Scientist: The target is a DinB-like domain-containing protein from Streptomycetaceae: MSGWQGLALLMFRQVRAELTRMVDAGALGREPGPDANSAAWLVWHVARGQDRNLSELAGLPQVYVEQGWAARFGRPADPSDTGYGHTPAEAAAFRGAGAPGAAVLLGYLDAVHDRVEGYLAAAPAGDLARTAPSPTLGTAESVEARLAAQLADSLAHVGQLGLLPD

The starting design is a 64-residue minibinder: MLSLEDLKKLPTEEELRFFLKMFKYAYKKYGMKKGDEFVDKLFEALENGESVIEVFEEFKKEND

Folding the sequences together gives this model.
Amino acid sequence: MSGWQGLALLMFRQVRAELTRMVDAGALGREPGPDANSAAWLVWHVARGQDRNLSELAGLPQVYVEQGWAARFGRPADPSDTGYGHTPAEAAAFRGAGAPGAAVLLGYLDAVHDRVEGYLAAAPAGDLARTAPSPTLGTAESVEARLAAQLADSLAHVGQLGLLPD
Amino acid sequence: MLSLEDLKKLPTEEELRFFLKMFKYAYKKYGMKKGDEFVDKLFEALENGESVIEVFEEFKKEND
């Protein structure tokens, strides 16, 4: 595993660890303010983005679709459904009694992390320069651009857990 | 835009945890809009090779 693979893995592991820690500490029970995202949405959104990007980089169907996670969330198996561009009404599905619980959220997060580790372990050292079209985003950015964007998005959304009370 | 090389400037688990604490602090203290501004400024600092600690302290001074 080359230096960039190890660095990316370190960062993805830290994101997973912090999301897991916050859920285990009761974040799902904390009522978000009117302009904040729930912990359930944040965990789901981060995992969805990693699934989309890392599965596509690996040339595999997304875990969300392939392993039937969409149904366990009570949602259609839509590989483009990541929460990007959600209206407040759409995000509200992740609040209150109907929101996903810890078991499904952390189970999906773990399944996605296995995909992340699988890609990073198998990727050739020169893979960063490869053009990696996204069938769900319609872009054709490099592997490096897609990884950097996904890591930055993940880190920022972990930061949004700070909006939760207490 | 932020590259993977920019993110390499956070080389240890300890430094990455500190980075995430700065993000969470900004959201908790100043709310969503200001938290987003801080995240953007901090990623810009990484891009430009600037001190993330100095950016954080300056942001606090401007918003406290």

How does it sit?

Colleague: All structures and outcomes here are computed predictions, not measurements. The binder's helix 2 lays Leu16, Leu20, Phe23 and Tyr27 across target Met11, Leu155, Gly159 and Leu163, while its Lys24 forms a salt bridge with target Glu18. Helices 1 and 3 add mostly nonpolar contacts.

Scientist: Take Glu5Pro/Arg17Ser in the binder. The old residues only graze target Glu144 and Gln14, respectively.

Colleague: A large predicted gain makes this the parent sequence. Neither new residue holds a steady contact, but the binder shifts: Leu4 leaves target Leu128 and Glu144 for Asp153, and binder Leu7 and Leu10 reach target Ala148 and Leu147. The new seating may explain the gain, though neither replacement can be credited alone.

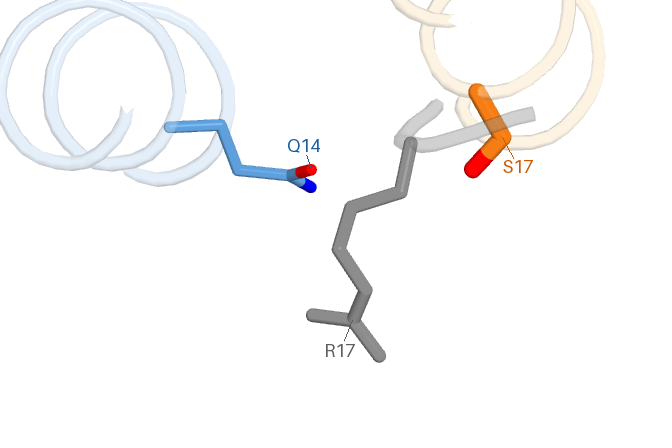
Arg17Ser beside target Gln14, with the old side chain gray, the new one orange and target residues blue. In every panel, a dashed line is a polar contact in that particular model; the text goes by what most predictions agree on, which may be fewer bonds.

Scientist: What about Thr12Ser/Leu20Ile? Thr12, in a loop, brushes target Leu7 and Met11; Leu20 rests against target Gln14 and Leu155.

Colleague: Predicted affinity falls. Ile20 adds target Glu18 and Val158, but Ser12 has no steady partner and Tyr27 loses a hydrogen bond to target Gln160. Isoleucine branches near the backbone, which may suit this helix less well.

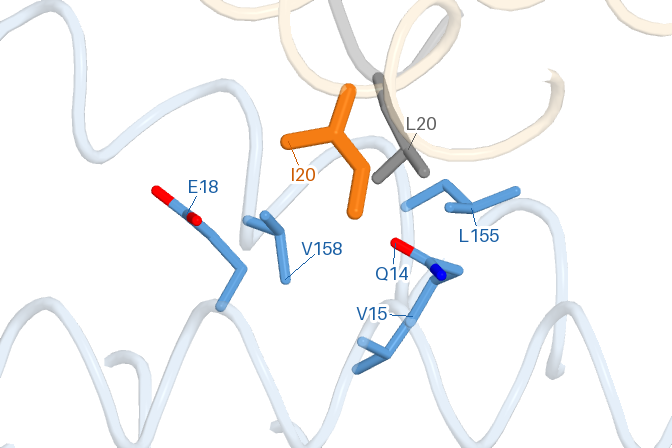
Leu20Ile with target Gln14, Glu18, Leu155 and Val158.

Scientist: And Leu4Phe/Glu13Lys/Phe23Leu? Leu4 meets target Ala152 and Asp153, Glu13 meets target Leu10, and Phe23 covers target Leu155 and Ala156.

Colleague: This variant is less likely to bind, by the model. Phe4 moves to target Ala156 and His157, Lys13 keeps its partner, and Leu23 retains only target Leu155, which binder Phe43 loses. Looser packing there could contribute.

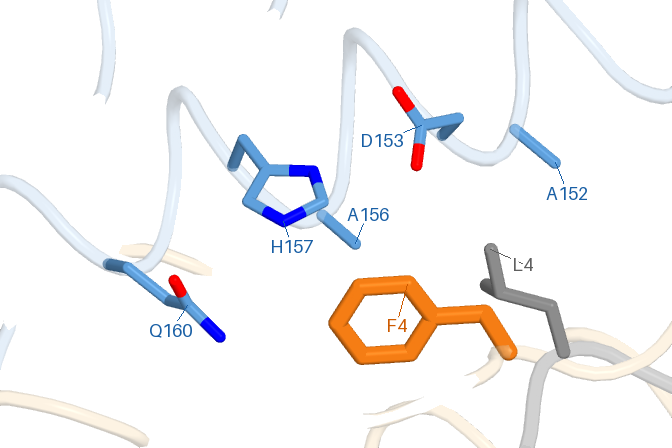
Leu4Phe with target Ala152, Asp153, Ala156 and His157.

Scientist: How about Leu4Met/Pro11Ser/Ser17Lys? Leu4 sits as before, loop residue Pro11 touches target Met11, and Ser17 has no steady partner.

Colleague: Predicted affinity rises, and this becomes the parent sequence. The binder shifts again. Met4 settles among target Trp4, Leu7, Ala8, Leu128, Leu147 and Leu151, with a backbone hydrogen bond to target Glu144. Lys17 reaches target Gln14, while Ser11 makes only glancing contacts. Flexible methionine plausibly suits that hydrophobic pocket, although its effect isn't isolated.

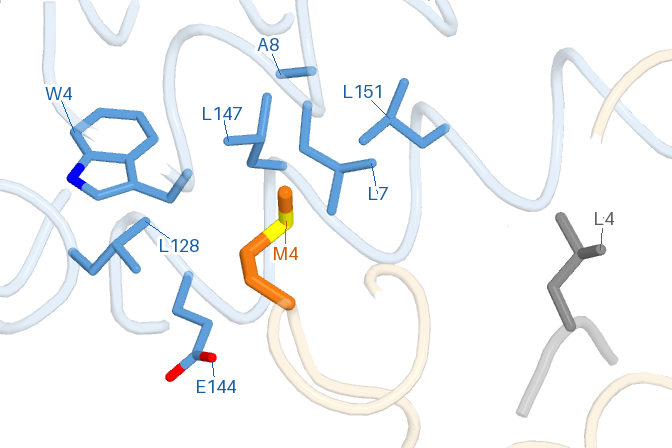
Leu4Met, the old binder overlaid on the new pose, with target Trp4, Leu7, Leu128, Glu144 and Leu151.

Scientist: What does Ile53Thr do? Ile53, in helix 4, has no lasting contact with the target.

Colleague: It is expected to reduce affinity greatly. Thr53 has no steady contact either, yet Met4 loses target Trp4, Leu7 and Ala8. Perhaps isoleucine supports the binder's fold, and a smaller, polar residue disturbs the interface indirectly.

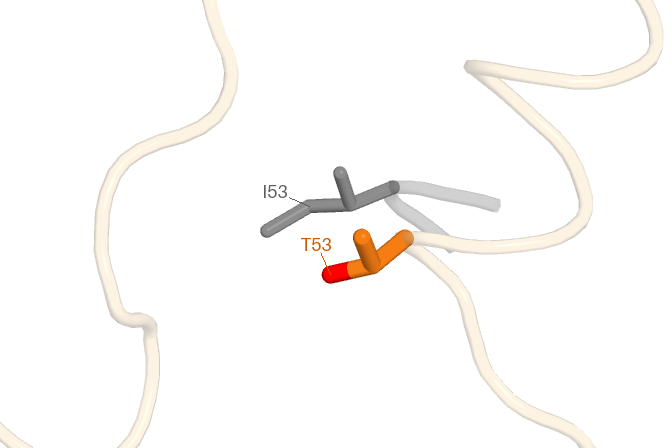
Ile53Thr, with no target residue near enough to draw.

Scientist: Consider Phe23Leu/Met32Lys. Phe23 covers target Leu155 and Ala156; Met32, in helix 3, meets target Asp35, Gln160 and Leu163.

Colleague: Predicted affinity is about unchanged, so the parent sequence stays. Leu23 keeps target Leu155, Lys32 keeps target Leu163, and Tyr27 adds target Gly162. Lysine's long hydrocarbon stem may partly stand in for methionine.

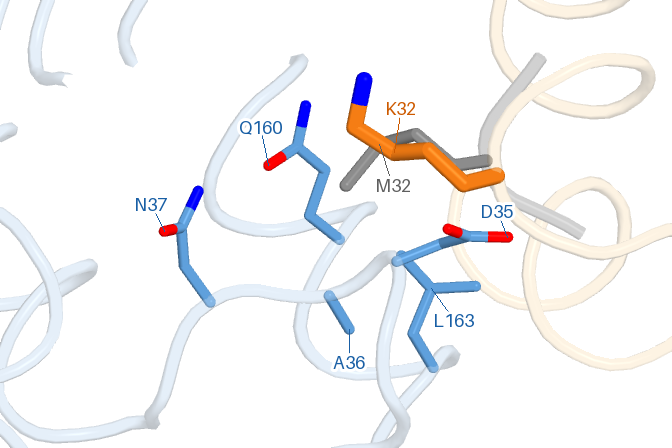
Met32Lys with target Asp35, Gln160 and Leu163.

Scientist: And Lys8Met/Lys24Ala? Lys8 skims target Leu7. Lys24 pairs with target Glu18 and lies on target Gly159, near the like-charged target Arg21.

Colleague: That brings a large predicted loss. Met8 rests against target Leu7, but Ala24 cannot make the salt bridge, and Met4 loses part of its pocket. The missing charge pair is a plausible cause, though Met8 could also unsettle helix 1.

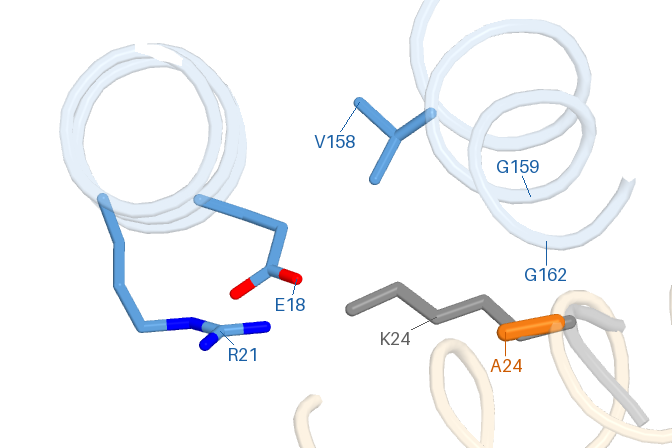
Lys24Ala with target Glu18, Arg21 and Gly159.

Scientist: Pro5Glu restores a starting residue, where proline only grazes target Glu144. What follows?

Colleague: The variant is more likely to bind, by the model, and becomes the parent sequence. Glu5 grazes the same residue, so contacts don't explain it. Glutamate may suit helix 1 better in the present pose.

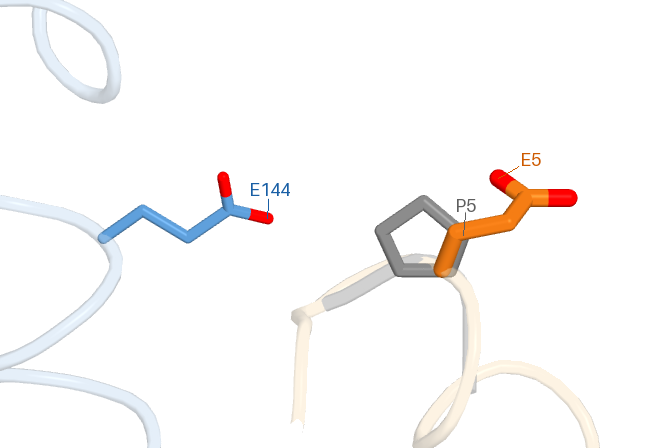
Pro5Glu beside target Glu144.

Scientist: What of Val39Tyr? Val39, in helix 3, sits against target Ala156.

Colleague: Predicted affinity falls sharply. Tyr39 touches target Ala152 as well as Ala156, but binder Phe23 loses the latter. The bulky ring probably crowds a space that valine fits.

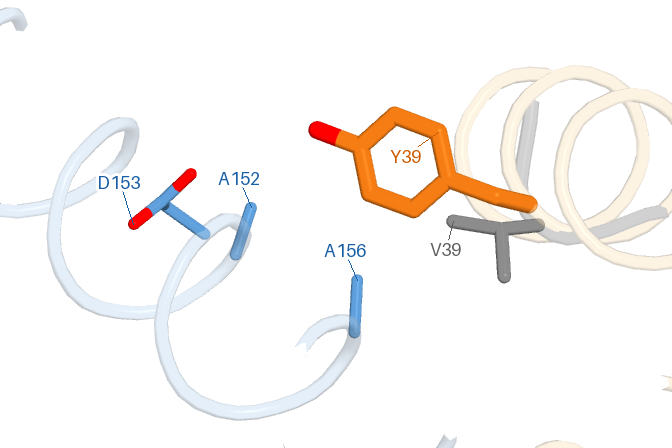
Val39Tyr with target Ala152, Asp153 and Ala156.

Scientist: Take Leu16Lys/Leu20Val/Tyr27Ile. Leu16 touches target Leu10, Met11 and Gln14; Leu20, target Leu155 and Val158; Tyr27, target Gly159, Gln160 and Leu163.

Colleague: The predicted loss is large. The model cannot place the binder reliably, leaving no contacts to interpret. Adding a charge while shrinking two side chains likely spoils helix 2's nonpolar face.

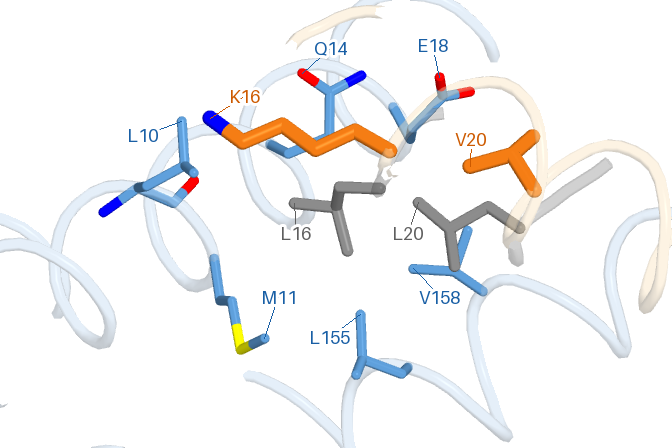
Leu16Lys and Leu20Val, overlaid on the earlier pose, with target Leu10, Met11, Leu155 and Val158.

Scientist: And Ser3Thr/Phe23Leu/Met32Lys? Ser3 brushes target Glu144 and Ala148, Phe23 sits as before, and Met32 now meets target Ala36, Gln160 and Leu163.

Colleague: It is about as likely to bind, by the model, and isn't kept. Thr3 rests on target Glu144, while Leu23 and Lys32 again keep only target Leu155 and Leu163, respectively. Those contacts may suffice.

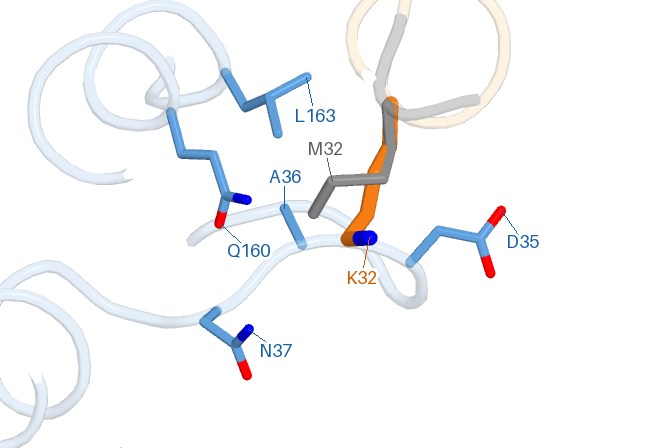
Met32Lys with target Ala36, Gln160 and Leu163.

Scientist: What about Ser3Thr/Glu15Asp/Met32Lys? Ser3 and Met32 have those same partners; Glu15, in helix 2, has no steady one.

Colleague: Predicted affinity holds level, and the parent sequence stands. Thr3 and Lys32 repeat their contacts, and Asp15 stays off the target, which may explain why a shorter acid is tolerated.

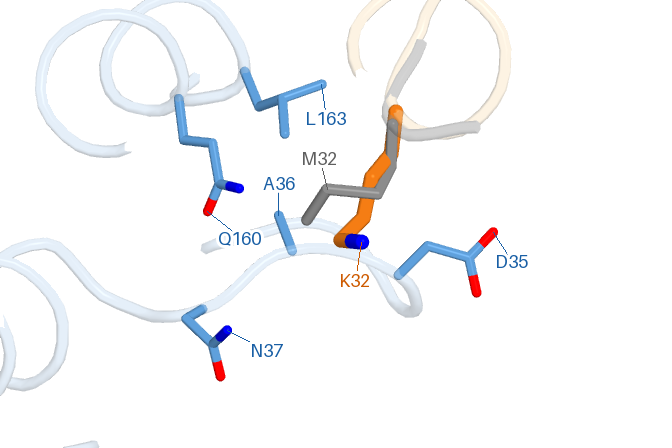
Met32Lys near target Asp35, Ala36, Asn37 and Leu163.

Scientist: How does Met4Leu/Phe43Ile fare? Met4 occupies the pocket by target Trp4; Phe43, in helix 3, covers target Ala152 and Leu155.

Colleague: It is far less likely to bind, by the model, and no dependable pose emerges. Both replacements remain hydrophobic, so shape and reach probably matter at one or both sites.

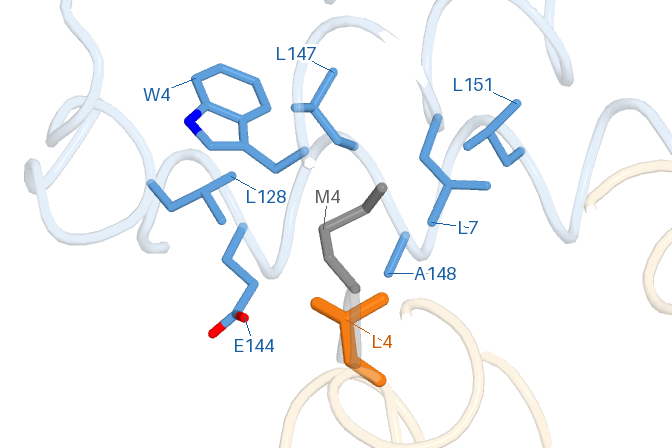
Met4Leu with target Trp4, Leu7, Leu128, Leu147 and Leu151.

Scientist: Consider Phe19Tyr/Leu20Asn. Phe19 skims target Leu155, while Leu20 lies against target Leu155 and Val158.

Colleague: The pair is expected to reduce affinity. Tyr19 has no steady contact, and Asn20 only brushes target Glu18, Val158 and Gly159. A short polar amide likely covers this nonpolar patch poorly, though Tyr19 may contribute.

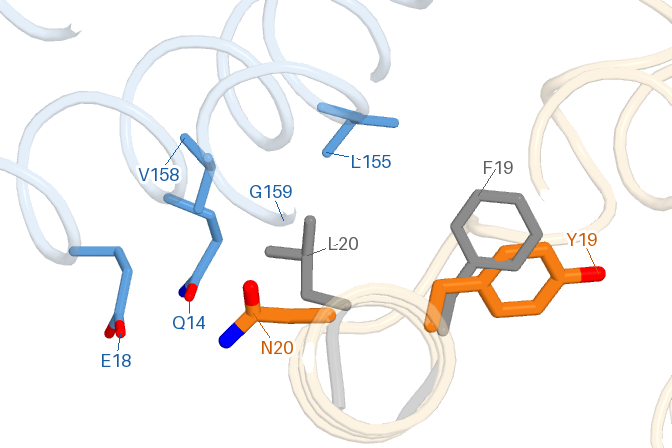
Leu20Asn and Phe19Tyr with target Glu18, Leu155 and Val158.

Scientist: And Leu10Trp/Lys17His/Met32Glu? Binder Leu10 touches target Met11; Lys17, target Gln14; Met32, target Ala36, Gln160 and Leu163.

Colleague: Predicted affinity falls steeply. Trp10 adds target Leu155, His17 loses its partner, and Glu32 keeps only target Leu163. Met4 also loses target Ala148. Tryptophan's bulk, or an acid near target Asp35, could be responsible.

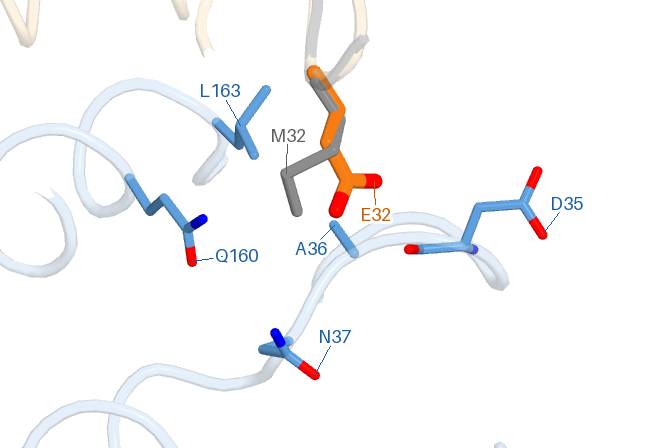
Met32Glu with target Asp35, Ala36, Gln160 and Leu163.

Scientist: What of Thr12Met/Leu20Phe/Phe43Leu? Thr12 grazes target Leu10, while Leu20 and Phe43 both lean on target Leu155.

Colleague: A large predicted loss follows, with the binder's placement uncertain. Enlarging one side chain and shrinking another may disrupt the fit around target Leu155.

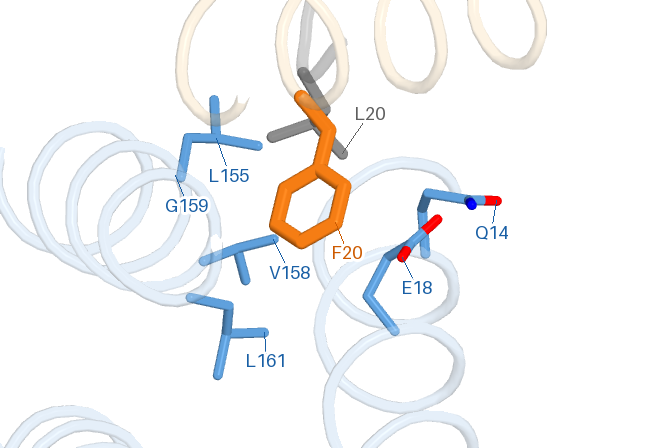
Leu20Phe, overlaid on the earlier pose, with target Gln14, Glu18, Leu155 and Val158.

Scientist: And Leu20Phe alone, where leucine meets target Leu155 and Val158?

Colleague: Predicted affinity falls, though less severely. Phe20 adds target Gln14, Val15 and Glu18, but binder Leu10, Lys17 and Lys28 lose contacts. The ring seems to fit at the expense of the rest of the interface. The milder result suggests Thr12Met, Phe43Leu or both added to the previous loss.

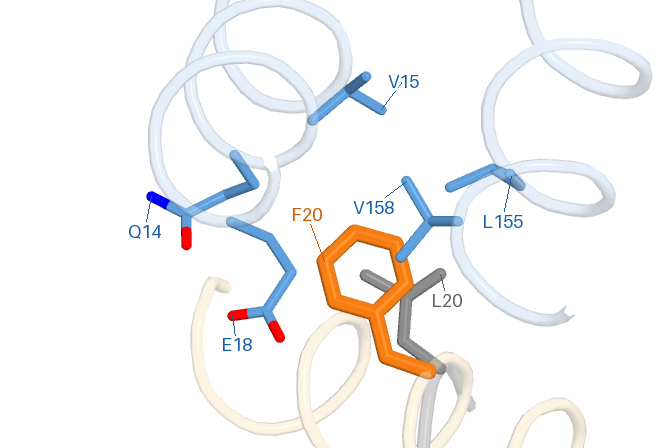
Leu20Phe with target Gln14, Val15, Glu18, Leu155 and Val158.

Scientist: Take Leu2Arg/Phe23Trp. Leu2 brushes target Ala148 and Ala152; Phe23 covers target Leu155 and Ala156.

Colleague: This is expected to reduce affinity greatly, and the model finds no trustworthy arrangement. Tryptophan may be too large where leucine is tolerated, but the new arginine can't be excluded.

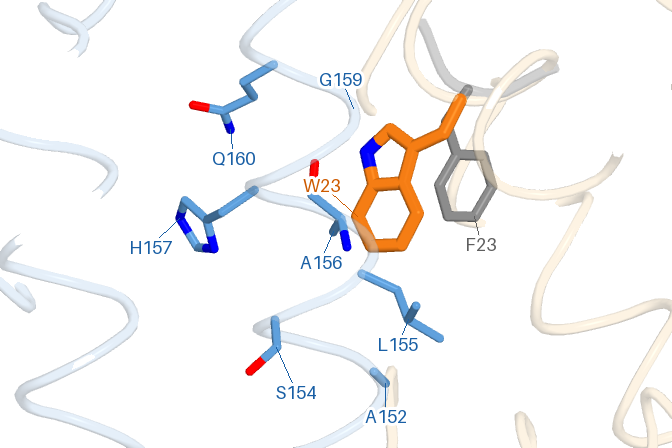
Phe23Trp, overlaid on the earlier pose, with target Leu155, Ala156 and Gly159.

Scientist: How about Leu16Met/Phe23Ser/Met32Gln? Leu16 touches target Leu10, Met11 and Gln14, with Phe23 and Met32 placed as before.

Colleague: The variant is much less likely to bind, by the model. Met16 trades target Leu10 for Leu155, Ser23 merely skims target Gly159, and Gln32 keeps only target Leu163. Losing nonpolar bulk at position 23 is a likely contributor.

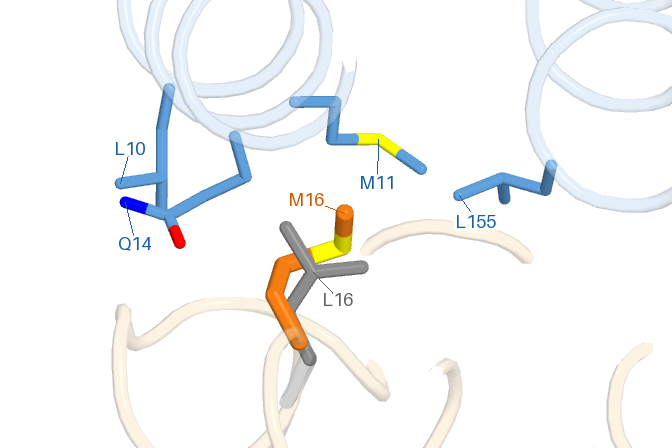
Leu16Met with target Leu10, Met11, Gln14 and Leu155.

Scientist: Which design comes out best overall?

Colleague: The parent sequence left by Pro5Glu: MLSMEDLKKLSTEEELKFFLKMFKYAYKKYGMKKGDEFVDKLFEALENGESVIEVFEEFKKEND

It differs from the start by Leu4Met/Pro11Ser/Arg17Lys, with a large predicted gain and a confidently modelled interface.

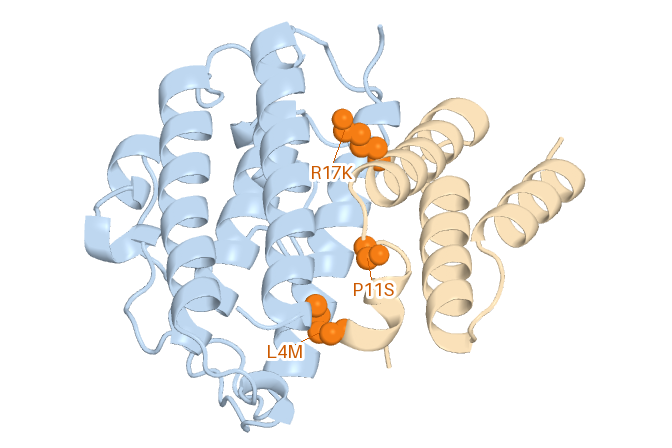
The final complex, target pale blue and binder pale orange, with side chains that differ from the start as orange spheres.

Scientist: So what does this target want from a binder?

Colleague: The predictions favor closely fitted nonpolar side chains: Met4 in the pocket by target Trp4 and Leu151, binder Leu7 and Leu16 on target Met11, and Leu20, Phe23 and Phe43 around target Leu155. Compact Val39 suits target Ala156, and Tyr27 lies over target Gly159. Lys24 and Lys28 supply positive charges for target Glu18 and Asp166. Leucine at 23 and lysine at 32 appear tolerated.

They disfavor aromatic bulk at 20 or 39, even when it adds contacts, and polar threonine at 53, away from the interface. Less certainly, since those replacements come in combinations, they argue against small polar residues at 20 or 23, shrinking Phe43, and removing Lys24's charge.